Designing an antibody Fv against a Muriicola response regulator

Target: MNKIRIAGIVDDDPIVIFGMKLMLKQVDADLQTHVWNNGQEAIEGLKALVENGKPLPDVIFLDLTMPIMDGWDFLDALQKATLPGKEKMRIFVLSSSINPVDRERALENKEVIDFIVKPLKEARLKEILSLAS

Starting Fv, with each chain numbered sequentially (H: marks heavy-chain residues, L: light-chain residues, and target residues have no prefix): VH: EVQLQESGPSLVKPSQTLSLTCSVTGDSITSSHWSWIRKFPGNKLEYMGYIAYNGFTIYHPSLKSRISITRDTSKNQYYLQLNSVTTEDTATYYCARRGLKYWGQGTSVTVSS VL: DIVLTQSPATLSVTPGDSVSLSCRASQSIDDLLHWYQQKSHESPRLLIKYASYSLSGIPSRFSGSGSGTDFTLSINSVETEDFGMYFCQQSEELLRTFGGGTKLEIK

Co-folded model of the target and the binder:
């Protein structure tokens, strides 16, 4: 199992993005980070990476509630997209929702590794990054 | 409706490798994530690890040096290998789909000389 | 690892009694606690998700409560088919863990 080298953040909240970038840098200073502010930017960004021969993220932290294209729409678009290597990405959903229906819906999507209730804690981030062996 | 069925030997000698198969029907193994869990004598449950829809694996740290979870998507099966077994590996072994709602019936494995 | 401690280890009751089973987590796990029943010679059966969400087809006499570190499974008016093992399981960490179980047995 390859080491995690590239992380993606798909979130429209600048406070969440800033906090996550700081935590990622503290845990692994060499980790490359991509940031996309909605599902549309994320899909287009992933396509551009493939088109330019660049590696896709090893992990993606995906917010569900975003303008333009939300996290559900992103998951649908990703499932339909033809992106070589997309199945190697590990997607973690971030949400403020404690509604069991949302949690189960997220976990029924095969690309979703786990559902995380916001905020993402440093200990959980370390767990996620350490499972890539 | 998804169904899981474990198969493999019921008796394994110490130091050998335990090999189990989980056969899945009613769902494709590439559509979900699949786990191995075991229950020791004395009713203690241990989550051993899983294989993701794309073939990535996650293992219990105490087993990481000895465990392998693999799959054959053409057979819709996934597998457990546990190396260098001891009598402490005597347990009932279950396969289960993520969410742990759907389980196999379990297969009893004894490690004994 | 998150350790889940179940108590009591054994609970002896007469059918018709109401009982409570306890599960305590070594750290806060919010509501990420799930309850299973396992009868002799059967696989575990999921009863309750997210501390209090009962699955379809589960008898209404089963209910769950709690959050953080302390969780309870309640069975109102135990029936003869309820005897067996009960386990809690956490999903806060990717490395899931189970409690040690409570045996519900006939008095």
């Amino acid at each position: 199992m390859n080491k995690i080298r590239i992380a993606g953040i798909v979130d429209d909240d600048p406070i969440v993005i800033f906090g996550m970038k700081l935590m990622l840098k503290q845990v692994d200073a060499d980790l490359q980070t991509h940031v996309w502010n909605n599902g549309q930017e994320a899909i287009e960004g992933l396509k551009a990476l493939v088109e330019n021969g660049k590696p896709l993220p090893d992990v993606i932290f995906l917010d569900l509630t975003m303008p333009i294209m939300d996290g559900w729409d992103f998951l649908d678009a990703l499932q339909k997209a033809t992106l070589p290597g997309k199945e190697k990405m590990r997607i973690f959903v971030l949400s403020s929702s404690i509604n069991p229906v949302d949690r189960e819906r997220a976990l029924e999507n095969k690309e979703v590794i786990d559902f995380i209730v916001k905020p993402l804690k440093e200990a959980r981030l370390k767990e996620i990054l350490s499972l890539a062996s | 409706e998804v169904q899981l069925q474990e198969s493999g030997p019921s008796l394994v000698k110490p130091s050998q490798t335990l090999s189990l198969t989980c056969s899945v029907t009613g769902d494709s193994i590439t559509s979900s994530h699949w786990s191995w869990i075991r229950k020791f004598p004395g009713n203690k449950l241990e989550y051993m690890g899983y294989i993701a829809y794309n073939g990535f694996t996650i293992y219990h740290p105490s087993l990481k040096s000895r465990i392998s979870i693999t799959r054959d998507t053409s057979k819709n099966q996934y597998y457990l290998q546990l190396n260098s077994v001891t009598t402490e590996d005597t347990a009932t072994y279950y396969c289960a789909r993520r969410g742990l709602k759907y389980w196999g019936q379990g297969t009893s494995v004894t490690v004994s000389s | 690892d998150i350790v889940l401690t179940q108590s009591p280890a054994t609970l002896s009751v007469t059918p018709g009694d109401s009982v409570s089973l306890s599960c305590r987590a070594s750290q806060s796990i919010d509501d990420l606690l799930h309850w299973y029943q396992q009868k002799s010679h059967e696989s575990p059966r999921l009863l309750i998700k997210y501390a209090s969400y009962s699955l379809s087809g589960i008898p209404s006499r089963f209910s769950g409560s709690g959050s953080g570190t302390d969780f309870t499974l309640s069975i109102n008016s135990v029936e003869t088919e309820d005897f067996g093992m009960y386990f809690c399981q956490q999903s806060e960490e990717l490395l899931r863990t189970f409690g040690g179980g409570t045996k519900l047995e006939i008095k």

Every structure and outcome here is a computed prediction, not a measurement.

Is phenylalanine in place of L:Tyr50, which rests against Pro100, Arg103 and Glu104 and hydrogen-bonds to Glu104, predicted to strengthen the hold on the target?

Prediction: No, modelled binding stays roughly where it was, and the starting design remains the incumbent. Phenylalanine keeps the packing without the hydrogen bond, so the hydroxyl seems dispensable.

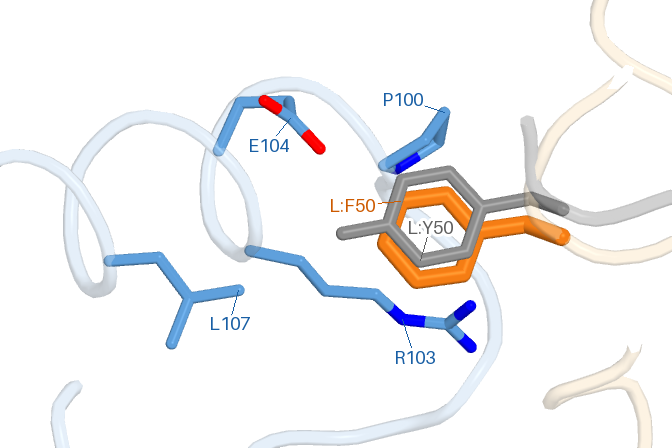
Phenylalanine in place of L:Tyr50 near Pro100, Arg103 and Glu104, with the old side chain gray, the new one orange and target residues blue. Dashes in these pictures mark polar contacts in a single prediction; the text follows the consensus of the predictions, so the two can differ.

H:Phe56 lies against Met1, Lys88 and Arg90, while H:Arg98 hydrogen-bonds to the backbone of Leu107, Asn109, Val112 and Ile113. Do glutamate in place of H:Phe56, isoleucine in place of H:Arg98 and lysine in place of L:Tyr50 raise predicted affinity?

Prediction: No, computed affinity falls sharply. No reliable binding arrangement emerges. Two rings and a hydrogen-bond donor go at once, so the blame cannot be divided.

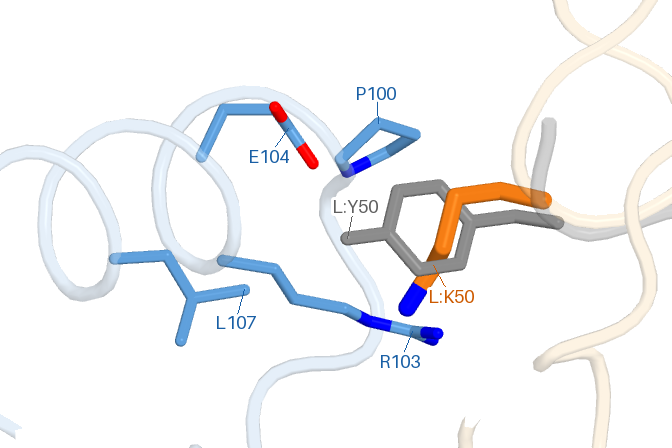
Lysine in place of L:Tyr50, overlaid on the incumbent's pose near Pro100, Arg103 and Glu104.

H:Thr30 grazes Lys110, and L:Tyr53 sits on Pro100. Is a variant with isoleucine in place of H:Thr30 and arginine in place of L:Tyr53 predicted to bind more strongly?

Prediction: No, it appears to bind more weakly. Both new residues keep the old contacts, but L:Lys49 stops packing against Glu104. A ring may suit proline better than arginine does, though neither edit is tested alone.

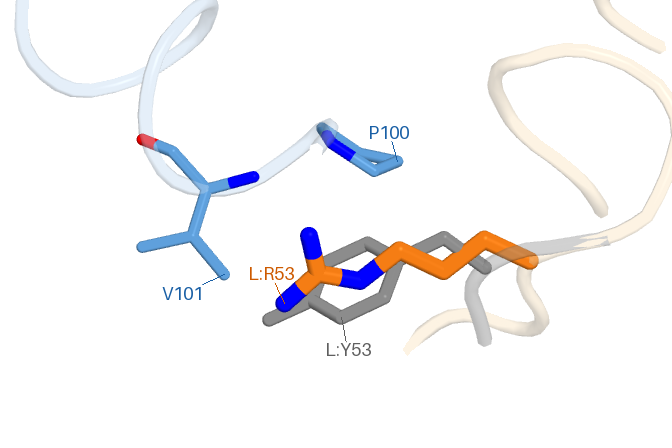
Arginine in place of L:Tyr53 beside Pro100 and Val101.

Does proline in place of L:Asp31, which forms a salt bridge with Arg103, sacrifice predicted binding strength?

Prediction: Yes, modelled strength is sacrificed. Proline makes no lasting target contact. Although L:Leu32 now leans on Arg103, this probably cannot replace the charge pair, and proline may also constrain the loop.

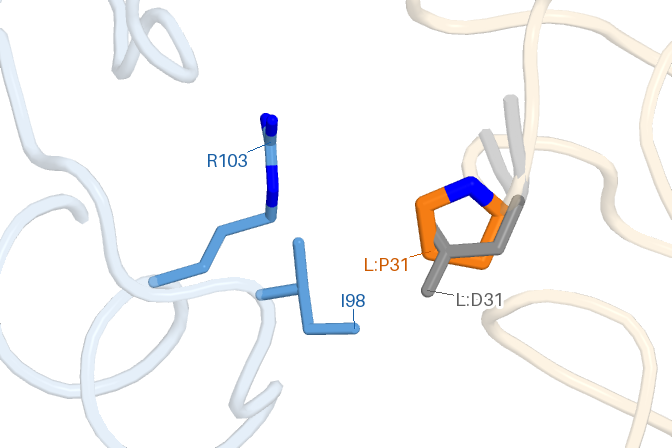
Proline in place of L:Asp31 near Ile98 and Arg103.

Do isoleucine in place of H:Thr30, at the fringe by Lys110, and asparagine in place of H:Phe56, against Met1, Lys88 and Arg90, strengthen the predicted hold?

Prediction: No, computed binding gets much weaker, and the complex cannot be placed with confidence. The earlier H:Ile30 variant kept its pose, so suspicion falls on exchanging a broad ring for a small polar group.

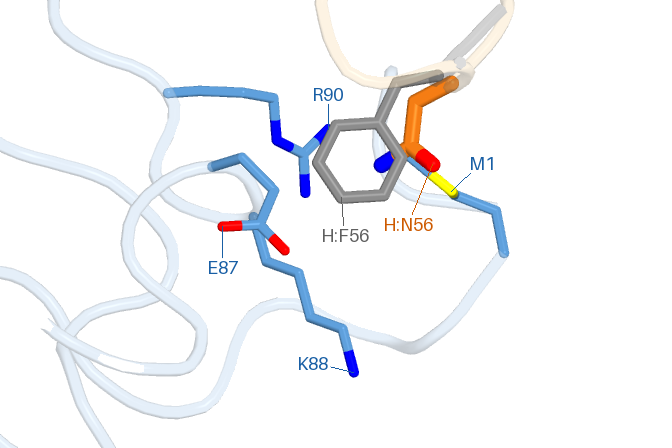
Asparagine in place of H:Phe56, overlaid on the incumbent's pose near Met1, Lys88 and Arg90.

Is phenylalanine in place of L:Glu93, which presses against the similarly charged Glu127, a predicted gain-of-affinity edit?

Prediction: Yes, modelled affinity improves, and this variant becomes the incumbent. The ring covers Ala123, Arg124 and Glu127, and neighboring L:Glu92 gains a salt bridge with Lys121. Relieving repulsion while adding packing on this helix is the likely benefit.

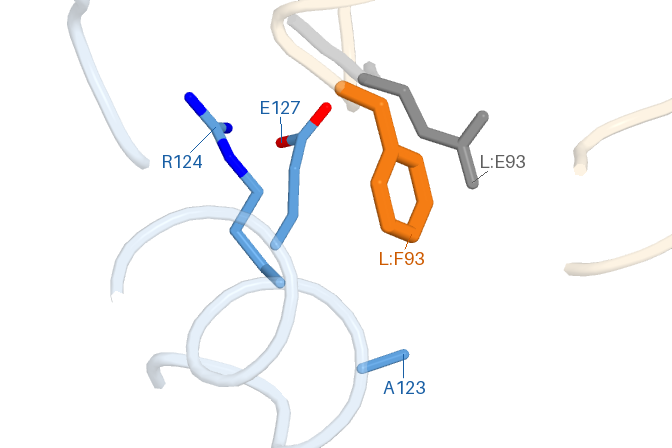
Phenylalanine in place of L:Glu93 beside Ala123, Arg124 and Glu127.

Is a variant with proline in place of L:Phe93, the ring covering Ala123, Arg124 and Glu127, predicted to bind more strongly?

Prediction: No, it appears to bind far more weakly. Proline touches Asp114, Ile116 and Arg124 instead, and the salt bridges from L:Asp30 and L:Glu92 to Lys121 vanish. Its rigid backbone probably resettles the loop.

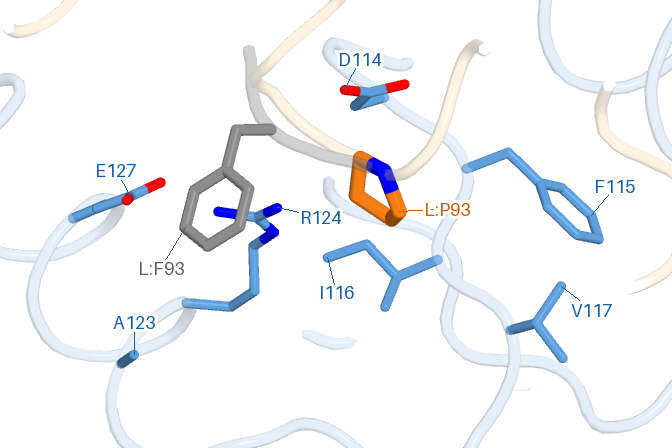
Proline in place of L:Phe93 among Asp114, Ile116, Ala123, Arg124 and Glu127.

L:Glu92 pairs with Lys121 and bonds through its backbone to Arg124, while L:Leu95 bonds through its backbone to Glu127. Do tyrosine in place of L:Glu92 and arginine in place of L:Leu95 sacrifice predicted strength?

Prediction: No, computed strength improves, and both edits enter the incumbent. The backbone bonds survive, tyrosine lies against Arg124, and arginine adds packing and a salt bridge with Glu127. Together these seem to outweigh the lost Lys121 pairing.

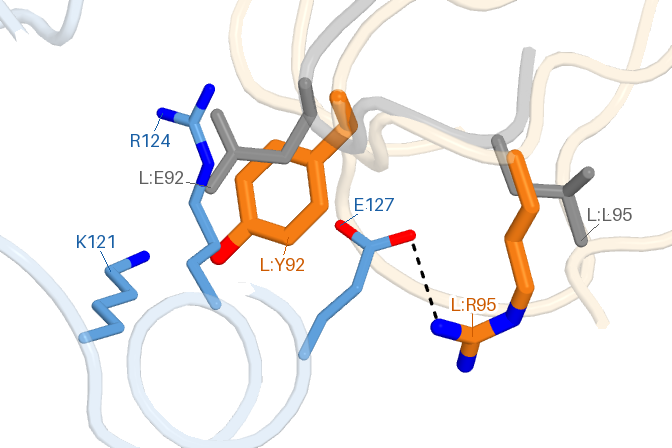
Tyrosine in place of L:Glu92 and arginine in place of L:Leu95 near Lys121, Arg124 and Glu127.

Does methionine in place of L:Phe93, which spans Ala123, Arg124 and Glu127, strengthen the predicted hold?

Prediction: No, modelled binding gets weaker. Methionine reaches Arg124 and Glu127 but misses Ala123, suggesting that a flexible chain covers this surface less well than a flat ring.

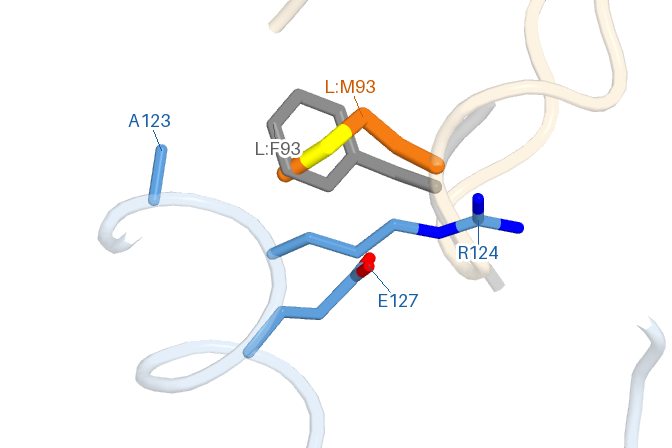
Methionine in place of L:Phe93 beside Ala123, Arg124 and Glu127.

Neither H:Ile29 nor H:Ala52 keeps steady contact with the target. Do valine in place of H:Ile29 and tyrosine in place of H:Ala52 raise predicted affinity?

Prediction: No, computed affinity is about unchanged, and neither edit is kept. Valine stays out of contact, while tyrosine reaches Ile113. That gain may be offset by lost packing between H:Phe56 and Leu131 and between L:Arg95 and Glu127.

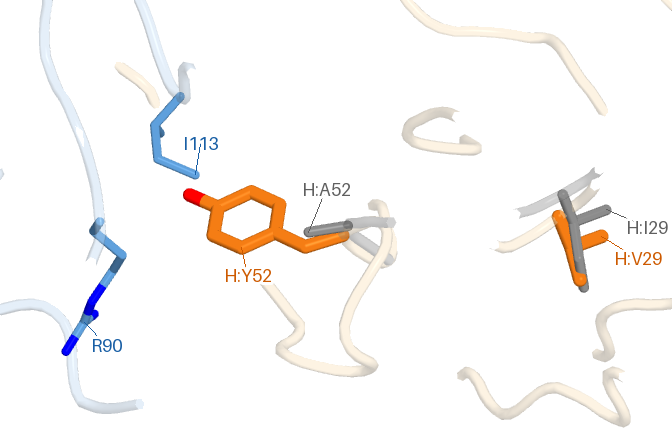
Tyrosine in place of H:Ala52 and valine in place of H:Ile29, shown with Arg90 and Ile113.

H:His33 hydrogen-bonds to the Lys110 backbone, H:Ala52 makes no steady contact, and L:Leu32 brushes Arg103 and Arg124. Is a variant with phenylalanine in place of H:His33, tyrosine in place of H:Ala52 and valine in place of L:Leu32 predicted to bind more strongly?

Prediction: Yes, it appears to bind more strongly, and all three edits join the incumbent. Tyrosine packs against Ile113 and bonds to its backbone, phenylalanine has no steady contact, and valine only skims Arg103. H:Arg98 trades backbone bonds for salt bridges with Glu104 and Glu108, and H:Arg97 also pairs with Glu108. This rearrangement may explain the gain, but no single edit can be credited.

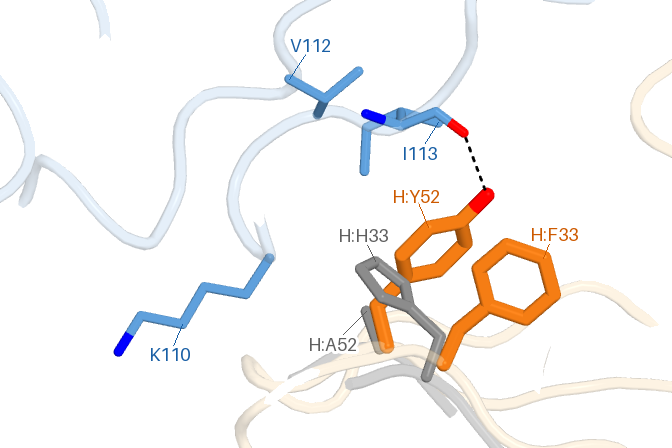
Phenylalanine in place of H:His33 and tyrosine in place of H:Ala52 near Lys110, Val112 and Ile113.

Does lysine in place of L:Tyr92, which lies against Arg124 and bonds to it through the backbone, sacrifice predicted strength?

Prediction: Yes, a great deal of modelled strength is sacrificed. The backbone bond remains, but the ring's packing gives way to a positive charge beside Arg124, which probably repels it.

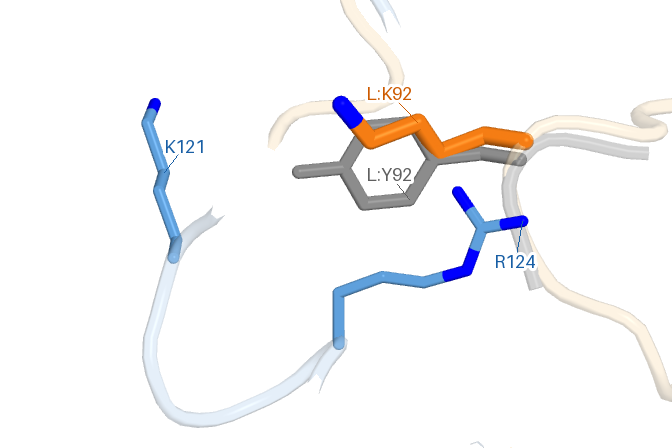
Lysine in place of L:Tyr92 near Lys121 and Arg124.

H:Ile58 touches Leu131, and L:Phe93 covers Ala123, Arg124 and Glu127. Do tyrosine in place of H:Ile58 and tyrosine in place of L:Phe93 strengthen the predicted hold?

Prediction: No, computed binding gets weaker. Both tyrosines keep the old contacts, so local packing does not explain it. Elsewhere, H:Arg98 swaps its salt bridges for backbone bonds and H:Tyr52 loses its hydrogen bond to Ile113, which may account for the cost.

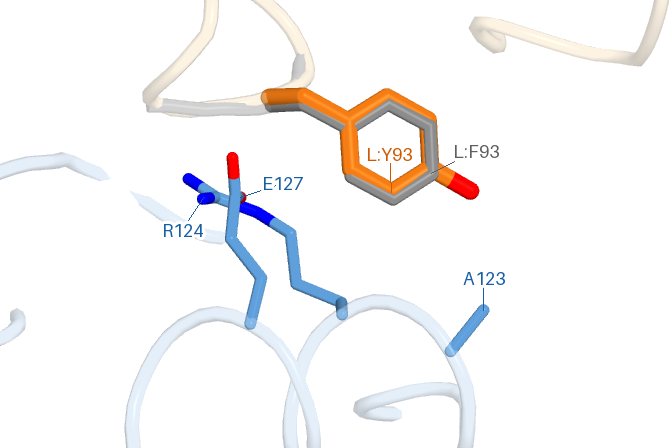
Tyrosine in place of L:Phe93 beside Ala123, Arg124 and Glu127.

Is lysine in place of L:Tyr50, the ring against Pro100, Arg103 and Glu104, a predicted gain-of-affinity edit on its own?

Prediction: No, it greatly reduces modelled affinity. Lysine merely grazes Ile98, and L:Asp31, L:Tyr53 and H:Arg97 lose their contacts with Arg103, Pro100 and Glu108, respectively. Since phenylalanine was tolerated, the ring probably anchors this patch.

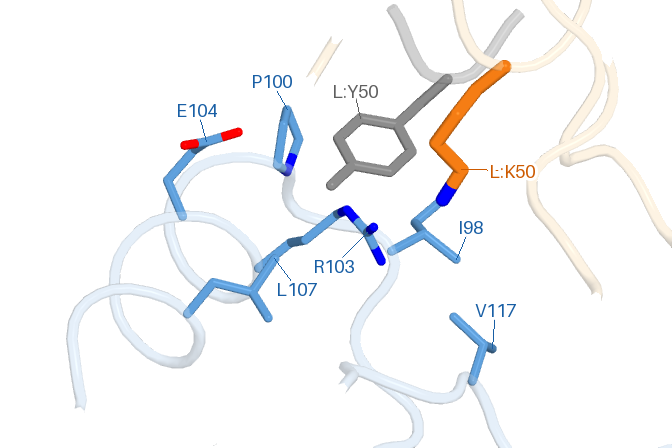
Lysine in place of L:Tyr50 near Ile98, Pro100, Arg103 and Glu104.

Framework residue L:Lys49 now only brushes Glu104, while L:Tyr92 lies against Arg124. Is a variant with arginine in place of L:Lys49 and glutamate in place of L:Tyr92 predicted to bind more strongly?

Prediction: No, it appears to bind more weakly. Arginine forms a salt bridge with Glu104 and glutamate with Arg124, but the ring's packing is lost, as is that of H:Ile58 on Leu131. Exposed charge pairs may be worth less than this packing, though the edits are not separated.

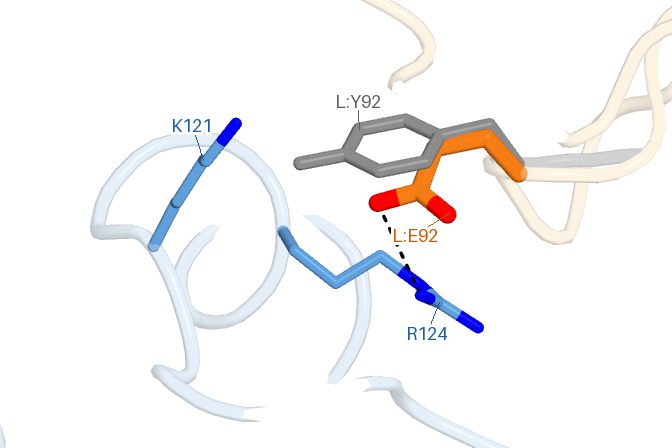
Glutamate in place of L:Tyr92 near Lys121 and Arg124.

The best design overall carries H:Phe33, H:Tyr52, L:Val32, L:Tyr92, L:Phe93 and L:Arg95. It is predicted to bind far more strongly than the starting design, with a confidently modelled interface.

Final Fv: VH: EVQLQESGPSLVKPSQTLSLTCSVTGDSITSSFWSWIRKFPGNKLEYMGYIYYNGFTIYHPSLKSRISITRDTSKNQYYLQLNSVTTEDTATYYCARRGLKYWGQGTSVTVSS VL: DIVLTQSPATLSVTPGDSVSLSCRASQSIDDVLHWYQQKSHESPRLLIKYASYSLSGIPSRFSGSGSGTDFTLSINSVETEDFGMYFCQQSYFLRRTFGGGTKLEIK

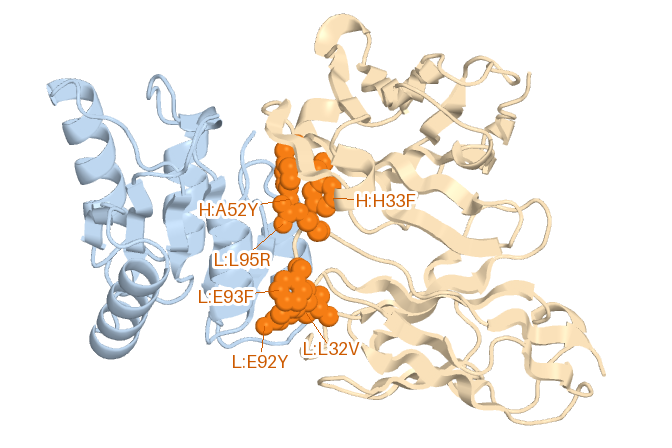
The whole final complex, with the target pale blue, the binder pale orange and side chains that differ from the start as orange spheres.

The predictions favor aromatic rings on the target's helices: tyrosine or phenylalanine at L:50 over Pro100, Arg103 and Glu104, tyrosine at L:92 against Arg124, and phenylalanine at L:93 across Ala123, Arg124 and Glu127. Less directly, they support L:Tyr53 on Pro100, H:Phe56 by Arg90, H:Tyr52 on Ile113 and arginine at L:95 near Glu127. Around the rings, they favor complementary charges, with L:Asp31 facing Arg103 and H:Arg97 and H:Arg98 facing the acidic patch of Glu104 and Glu108.

They disfavor like charges beside Arg124 or Glu127, proline at L:31 or L:93, and exchanging well-packed rings for flexible or polar side chains, even when a salt bridge results.